Designing a Minibinder for Prefoldin Subunit 4

The target is prefoldin subunit 4 from Clavispora lusitaniae, or possibly one domain of it, and the binder is a helical protein of 63 residues. All structures here are computed models, and all binding outcomes are predictions drawn from them rather than measurements.

Target sequence: MELLPSGQKNTIEVLWEDQQKINKFSSLINRKDALSEQLQKLKTEKEYVDDLALEIELLDESDKIQYKVGDVFVFLSVTEAVENIEKENESLDTKVEQLSDEIDEIDQQLAQLKAHLYGKFGQNINLER

Starting binder: SMSEAMRERIERLARKLQRAQENGEDSEEVKELITELFNLLREASATEAFLMGILLYLRQKRQ

Computed backbone of the complex, before any changes:
Amino acid sequence: MELLPSGQKNTIEVLWEDQQKINKFSSLINRKDALSEQLQKLKTEKEYVDDLALEIELLDESDKIQYKVGDVFVFLSVTEAVENIEKENESLDTKVEQLSDEIDEIDQQLAQLKAHLYGKFGQNINLER
Amino acid sequence: SMSEAMRERIERLARKLQRAQENGEDSEEVKELITELFNLLREASATEAFLMGILLYLRQKRQ
């Protein structure tokens, strides 16, 4: 994303403030890309947690879940598993909401920067990827 | 990736939990240690791997 070598004769002066906005736009795009990748990973993790919740609902209350940590085996009751899965689901929901909100805020800033930069430079700038 | 120090903390906690479970599966100590284990796994960003392991165990048991 950058000012283009002109296919039009253009005398518009590029101010320091304009360069800062172009740099900000590029920085926000990079930030959004990183957050979007992180968001997709969290949504995949939530699918695993949701699947686990369904599997645990099929267990009898007397069942125990065995799991290996390092060299030891520990047990979880169905109740303990449900409680901790619910906490993890809430944590994931919170993180997804936070990332979604940040991406939305970035999109608002990008739209404002895009409108300003295209308004000033017209066809002499490309902000599309 | 979990640091070696964090791995040692998790494993030490797991051994403590195992001993507590041998003394009483439904004790308040066991409940507290399970909560502490999940908090530590969350701090280490390891809860997904732990929960996935449980999911695979349950699916194998059902087969």

The site consists of two strands flanked by helices. The binder's first helix lies along the target's strands near Val69 to Phe75, its second meets target Leu76, Glu80, Asn84 and Glu88, and its third runs across target Tyr48, Leu52, Ile65 and Tyr67. Each candidate is made from and compared with the best design so far, called the parent. Mutations are always in the binder.

1. Alanine 14 to glutamate, with leucine 51 to isoleucine, is expected to reduce affinity. In the parent, Ala14 rests on target Val69, and Leu51 lies against target Leu52 and Glu88. The candidate cannot be placed reliably on the target. A charge beside valine may be costly, as may isoleucine's branching close to the helix backbone.

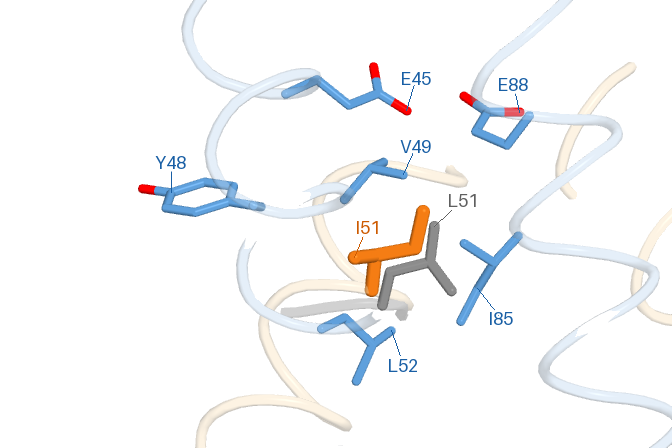
Leucine 51 to isoleucine near target Leu52 and Glu88, with the old side chain gray, the new one orange and target residues blue, as in all the close-ups. Dashes in these pictures mark polar contacts in a single prediction; only those that persist from model to model count as bonds in the text.

2. Alanine 14 to threonine, with phenylalanine 38 to valine, makes binding far less likely, by the model. No dependable complex emerges. Threonine may crowd target Val69, while valine may be too short to replace the ring against target Leu76 and Asn84. Both new residues also tend to suit helices less well.

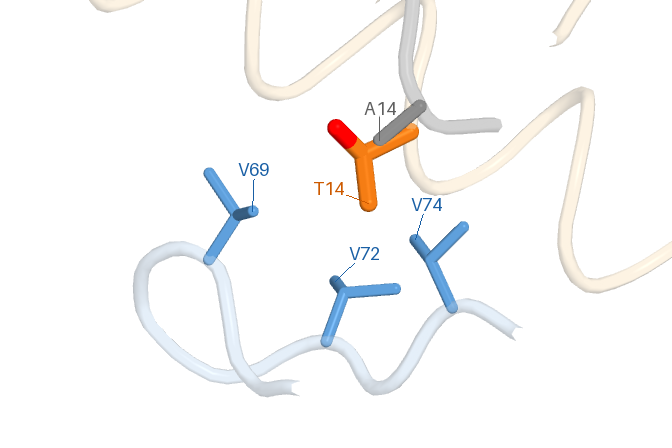
Alanine 14 to threonine beside target Val69, Val72 and Val74.

3. Isoleucine 34 to serine, with leucine 51 to phenylalanine, is predicted to stabilize the complex. Ser34 trades packing against target Leu76 and Glu80 for a hydrogen bond to Glu80. Phe51 retains target Leu52 and Glu88 and also reaches Asn84 and Ile85, suggesting that the ring fills the space between the target's helices more fully. The two contributions cannot be separated, and both mutations pass into the new parent.

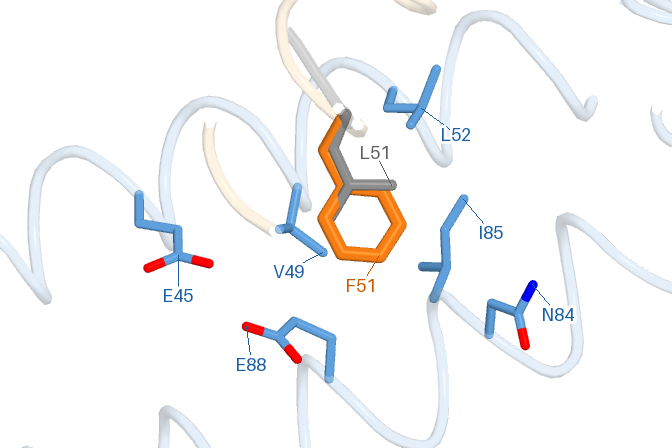
Leucine 51 to phenylalanine among target Leu52, Asn84, Ile85 and Glu88.

4. Tyrosine 57 to tryptophan leaves predicted binding essentially unchanged. Both rings lie against target Ile65 and Gln66, so the larger one finds no new partner. Small packing gains elsewhere bring no clear benefit, and the parent keeps tyrosine.

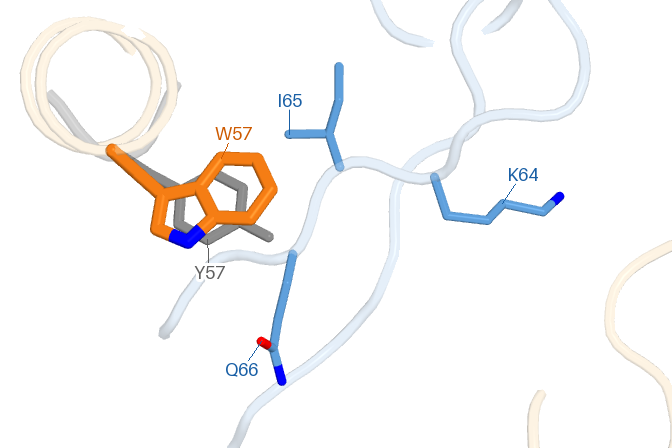
Tyrosine 57 to tryptophan beside target Lys64, Ile65 and Gln66.

5. With glutamate 25 to arginine, predicted affinity is about the same. This loop residue only grazes target Lys64 in the parent, and arginine finds no lasting partner. Binder Asp26 loses its salt bridge to Lys64 and Ser34 its hydrogen bond, perhaps offset by new contacts at the start of the third helix. The mutation is not kept.

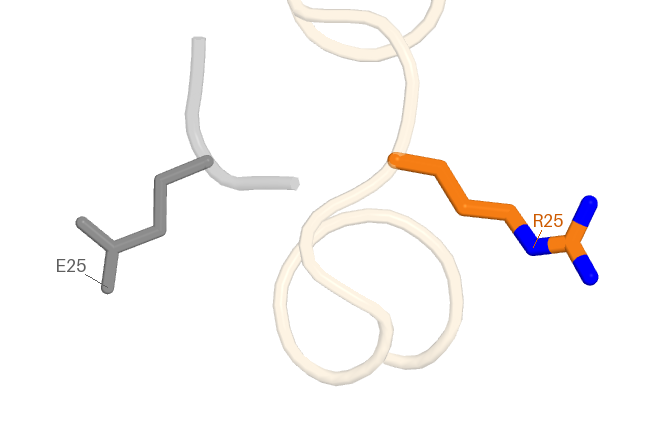
Glutamate 25 to arginine, with the old binder laid onto the new pose and no target residue near enough to draw.

6. Phenylalanine 38 to serine, with tyrosine 57 to phenylalanine, is predicted to destabilize the complex. Ser38 forms a hydrogen bond to target Asn84 where the ring had packed, while Phe57 keeps target Ile65 and Gln66. Lost bulk at 38 is a plausible cause, consistent with candidate 2, although the missing tyrosine hydroxyl or the loss of binder Asp26's salt bridge could contribute.

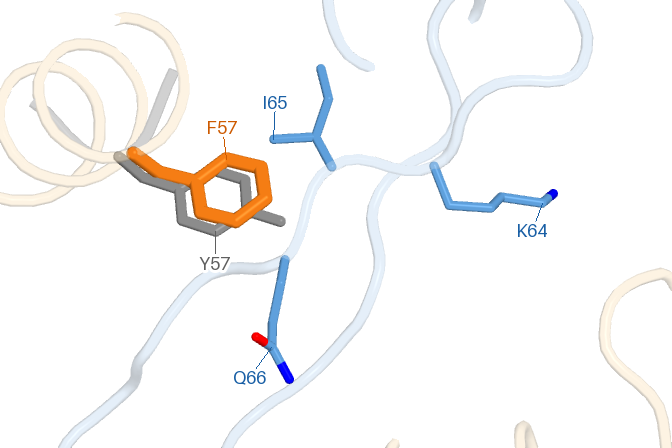
Tyrosine 57 to phenylalanine next to target Lys64, Ile65 and Gln66.

7. Leucine 55 to tyrosine has little effect on predicted affinity. Tyrosine keeps target Asp51 and Leu52 but loses Tyr48. Binder Phe38 gains contact with target Lys87, while binder Arg59 loses its salt bridges to target Asp51 and Glu55. The ring seems merely to rearrange contacts, and the parent stands.

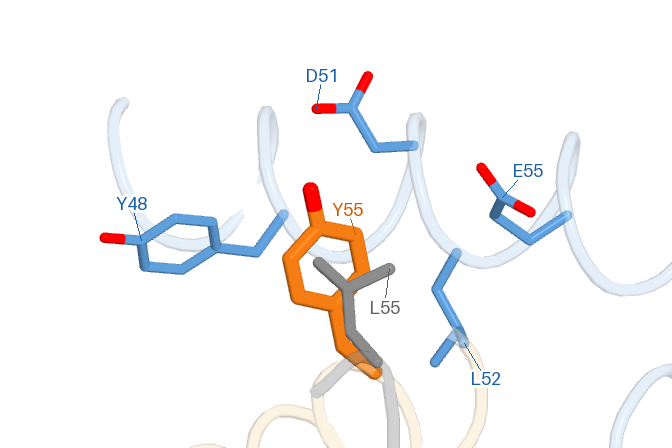
Leucine 55 to tyrosine near target Tyr48, Asp51, Leu52 and Glu55.

8. For glutamine 21 to asparagine, predicted binding is reduced. Gln21 packs against target Phe75 and forms a hydrogen bond to its backbone, whereas asparagine holds neither contact. The binder shifts, and its Ala14 leaves target Val69 and Val72. Since asparagine offers the same amide on a chain one carbon shorter, reach appears to matter here.

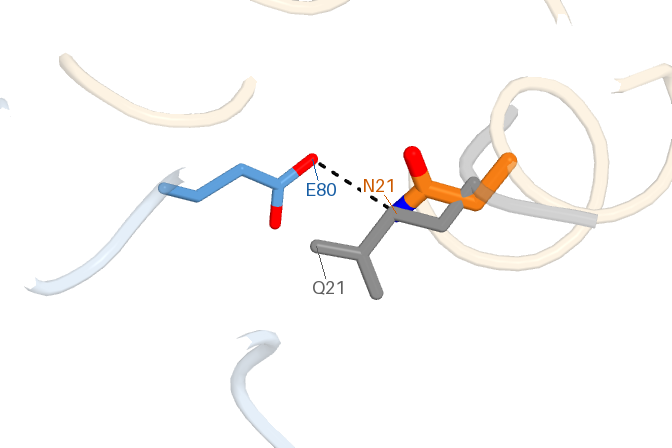
Glutamine 21 to asparagine, with target Glu80 drawn and the old binder laid onto the new pose.

9. Glutamate 25 to isoleucine, with leucine 37 to glutamate, is expected to reduce affinity sharply. The model finds no convincing arrangement of the two proteins. Position 25 has already tolerated arginine, so suspicion falls on 37, where a carboxylate replaces a leucine packed against target Tyr67. Burying an unpaired charge is generally costly, though this mutation is not tested alone.

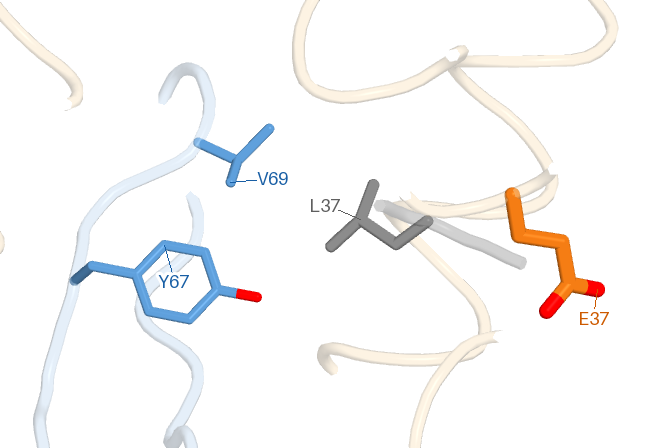
Leucine 37 to glutamate near target Tyr67 and Val69, with the candidate laid onto the parent's pose.

10. Arginine 59 to phenylalanine leaves the complex about as stable, by the model. The salt bridges to target Asp51 and Glu55 disappear, and the ring makes no persistent contact. Those ion pairs seem to contribute little, as is common where water competes for the charges. Arginine stays.

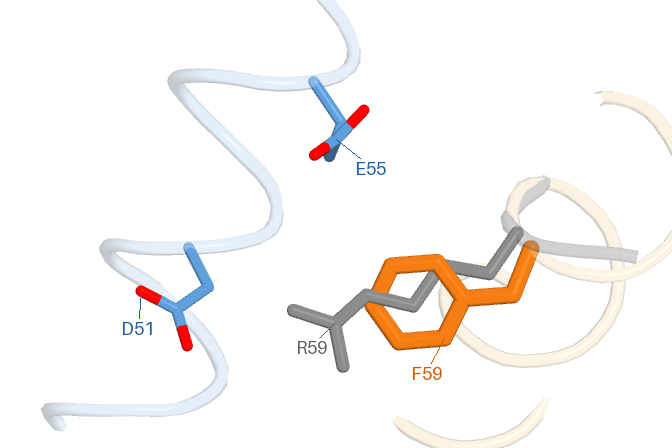
Arginine 59 to phenylalanine, shown with target Asp51 and Glu55.

11. Serine 34 to threonine, with phenylalanine 51 to lysine, lowers predicted affinity. The candidate's placement is uncertain. Threonine retains a hydroxyl that could bond to target Glu80, but lysine replaces a broad ring with a charged chain beside target Leu52 and Ile85. The latter is the likelier cause, despite the nearby acid of target Glu88.

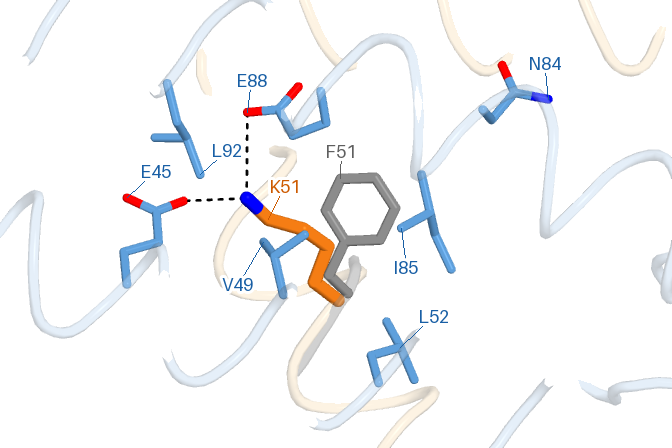
Phenylalanine 51 to lysine among target Leu52, Asn84, Ile85 and Glu88.

12. With arginine 42 to leucine, predicted binding is improved. Arginine only brushes target Glu88 in the parent, whereas leucine packs against both Lys87 and Glu88, presumably on their hydrocarbon stems. The binder shifts: its Phe38 and Asn39 engage target Lys87, and its Phe50 reaches target Leu76. Ser34 loses its hydrogen bond, but binder Glu48 also escapes the like charge of target Glu45. This candidate becomes the parent.

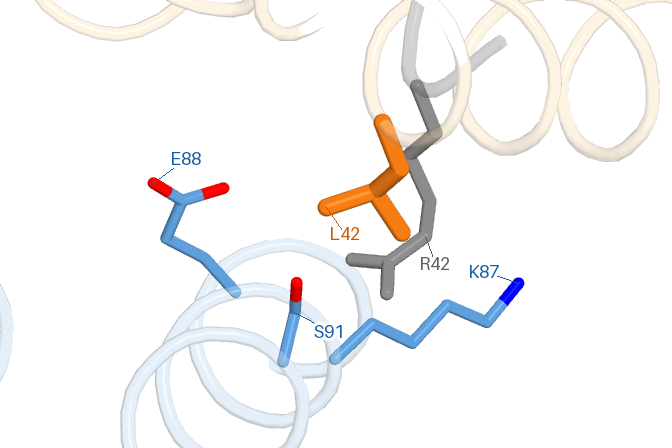
Arginine 42 to leucine against target Lys87, Glu88 and Ser91.

13. Leucine 42 to lysine, with leucine 58 to asparagine, is predicted to destabilize the complex greatly. No reliable model of the bound state results. Lysine returns a positive charge beside target Lys87, and asparagine removes a nonpolar side chain from target Glu55 and Leu59. Lost packing at either position could be responsible.

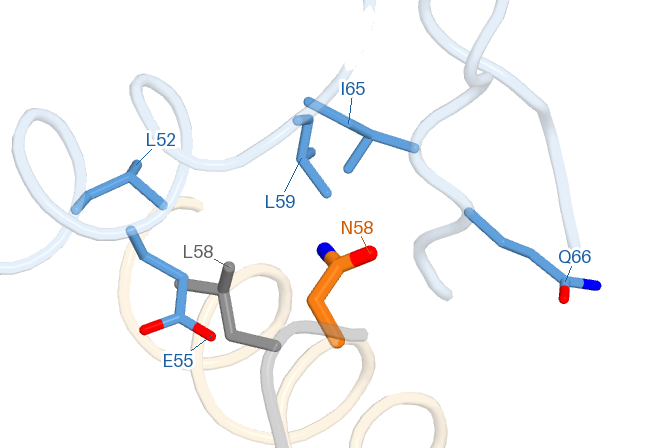
Leucine 58 to asparagine near target Glu55, Leu59 and Ile65.

14. Phenylalanine 51 to alanine, with isoleucine 54 to valine, gives much lower predicted affinity. In the parent, Phe51 contacts target Val49, Leu52, Ile85 and Glu88, and Ile54 contacts target Ile56, Ile65 and Ile85. Shrinking both probably hollows out this hydrophobic center, and the model no longer settles on a trustworthy complex.

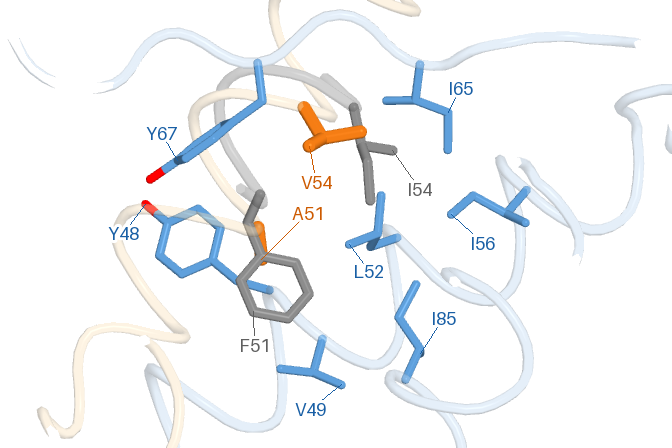
Phenylalanine 51 to alanine and isoleucine 54 to valine, facing target Val49, Leu52, Ile56, Ile65 and Ile85.

15. Glutamate 32 to arginine, with leucine 55 to arginine, is expected to enhance affinity. Neither residue at 32 holds a target contact. Arg55 lies against target Tyr48, which leucine now scarcely reaches, and arginine's flat, charged end suits an aromatic ring. The added positive charge may also complement this acidic target, so either mutation could help. Both are carried forward.

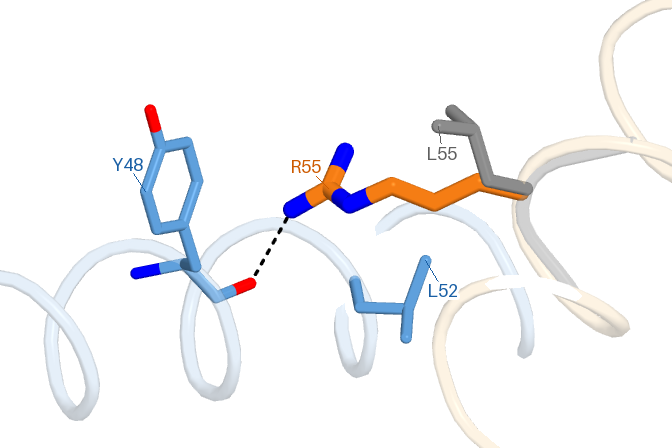
Leucine 55 to arginine beside target Tyr48 and Leu52.

16. Glutamine 21 to tyrosine, with serine 34 to lysine, makes binding more likely, by the model. Tyr21 preserves both the packing and the backbone hydrogen bond at target Phe75. Where serine only skims target Leu76 and Glu80, Lys34 packs on Val74, bonds to the Phe75 backbone and forms a salt bridge with Glu80. Binder Glu25 also pairs with target Lys64, though binder Gln18 loses a hydrogen bond. Lysine's new contacts suggest a reason for the gain, but tyrosine may share in it. Both are kept.

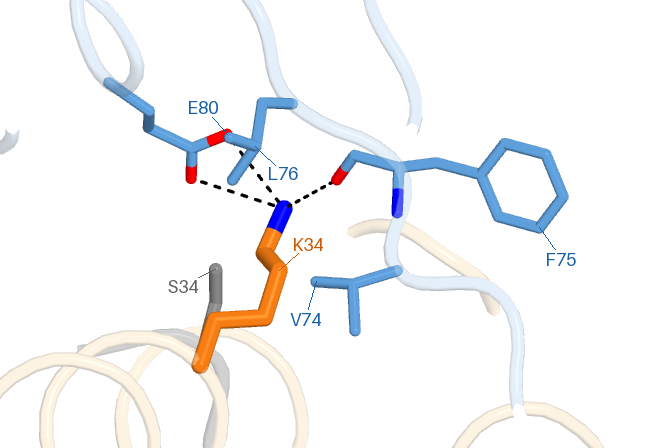
Serine 34 to lysine with target Val74, Phe75, Leu76 and Glu80.

Candidate 16 is the best design overall, with a confidently modeled interface and predicted binding far better than at the start. It carries Tyr21, Arg32, Lys34, Leu42, Phe51 and Arg55.

Final binder: SMSEAMRERIERLARKLQRAYENGEDSEEVKRLKTELFNLLLEASATEAFFMGIRLYLRQKRQ

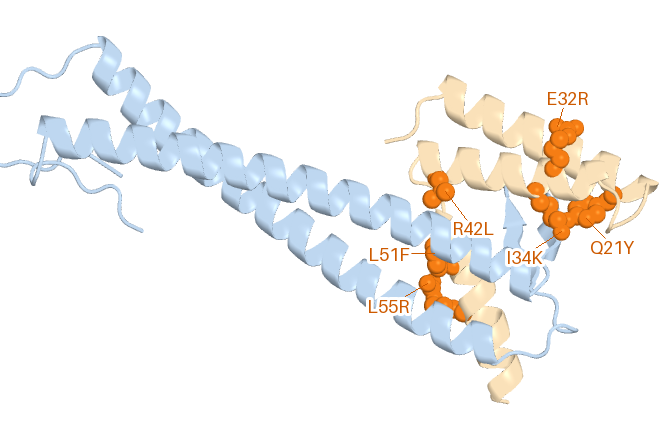
The final complex, with the target pale blue, the binder pale orange and side chains that differ from the start as orange spheres.

For this target, the predictions favor a bulky hydrophobic center, with binder Phe50, Phe51, Ile54 and Leu58 covering the surface around target Leu52, Leu59, Tyr67 and Ile85. They favor nonpolar side chains at binder positions 37, 38 and 42, with the single mutation to Leu42 giving the clearest evidence. Around this center, the favored binder side chains have reach: glutamine or tyrosine at 21 for target Phe75, lysine at 34 for target Glu80, and arginine at 55 for target Tyr48. Binder positions 25, 57 and 59 appear more tolerant. The models argue against shortening residue 21 and, on the weaker evidence of paired mutations, against enlarging Ala14, shrinking the central side chains or placing charges at 37, 42 and 51.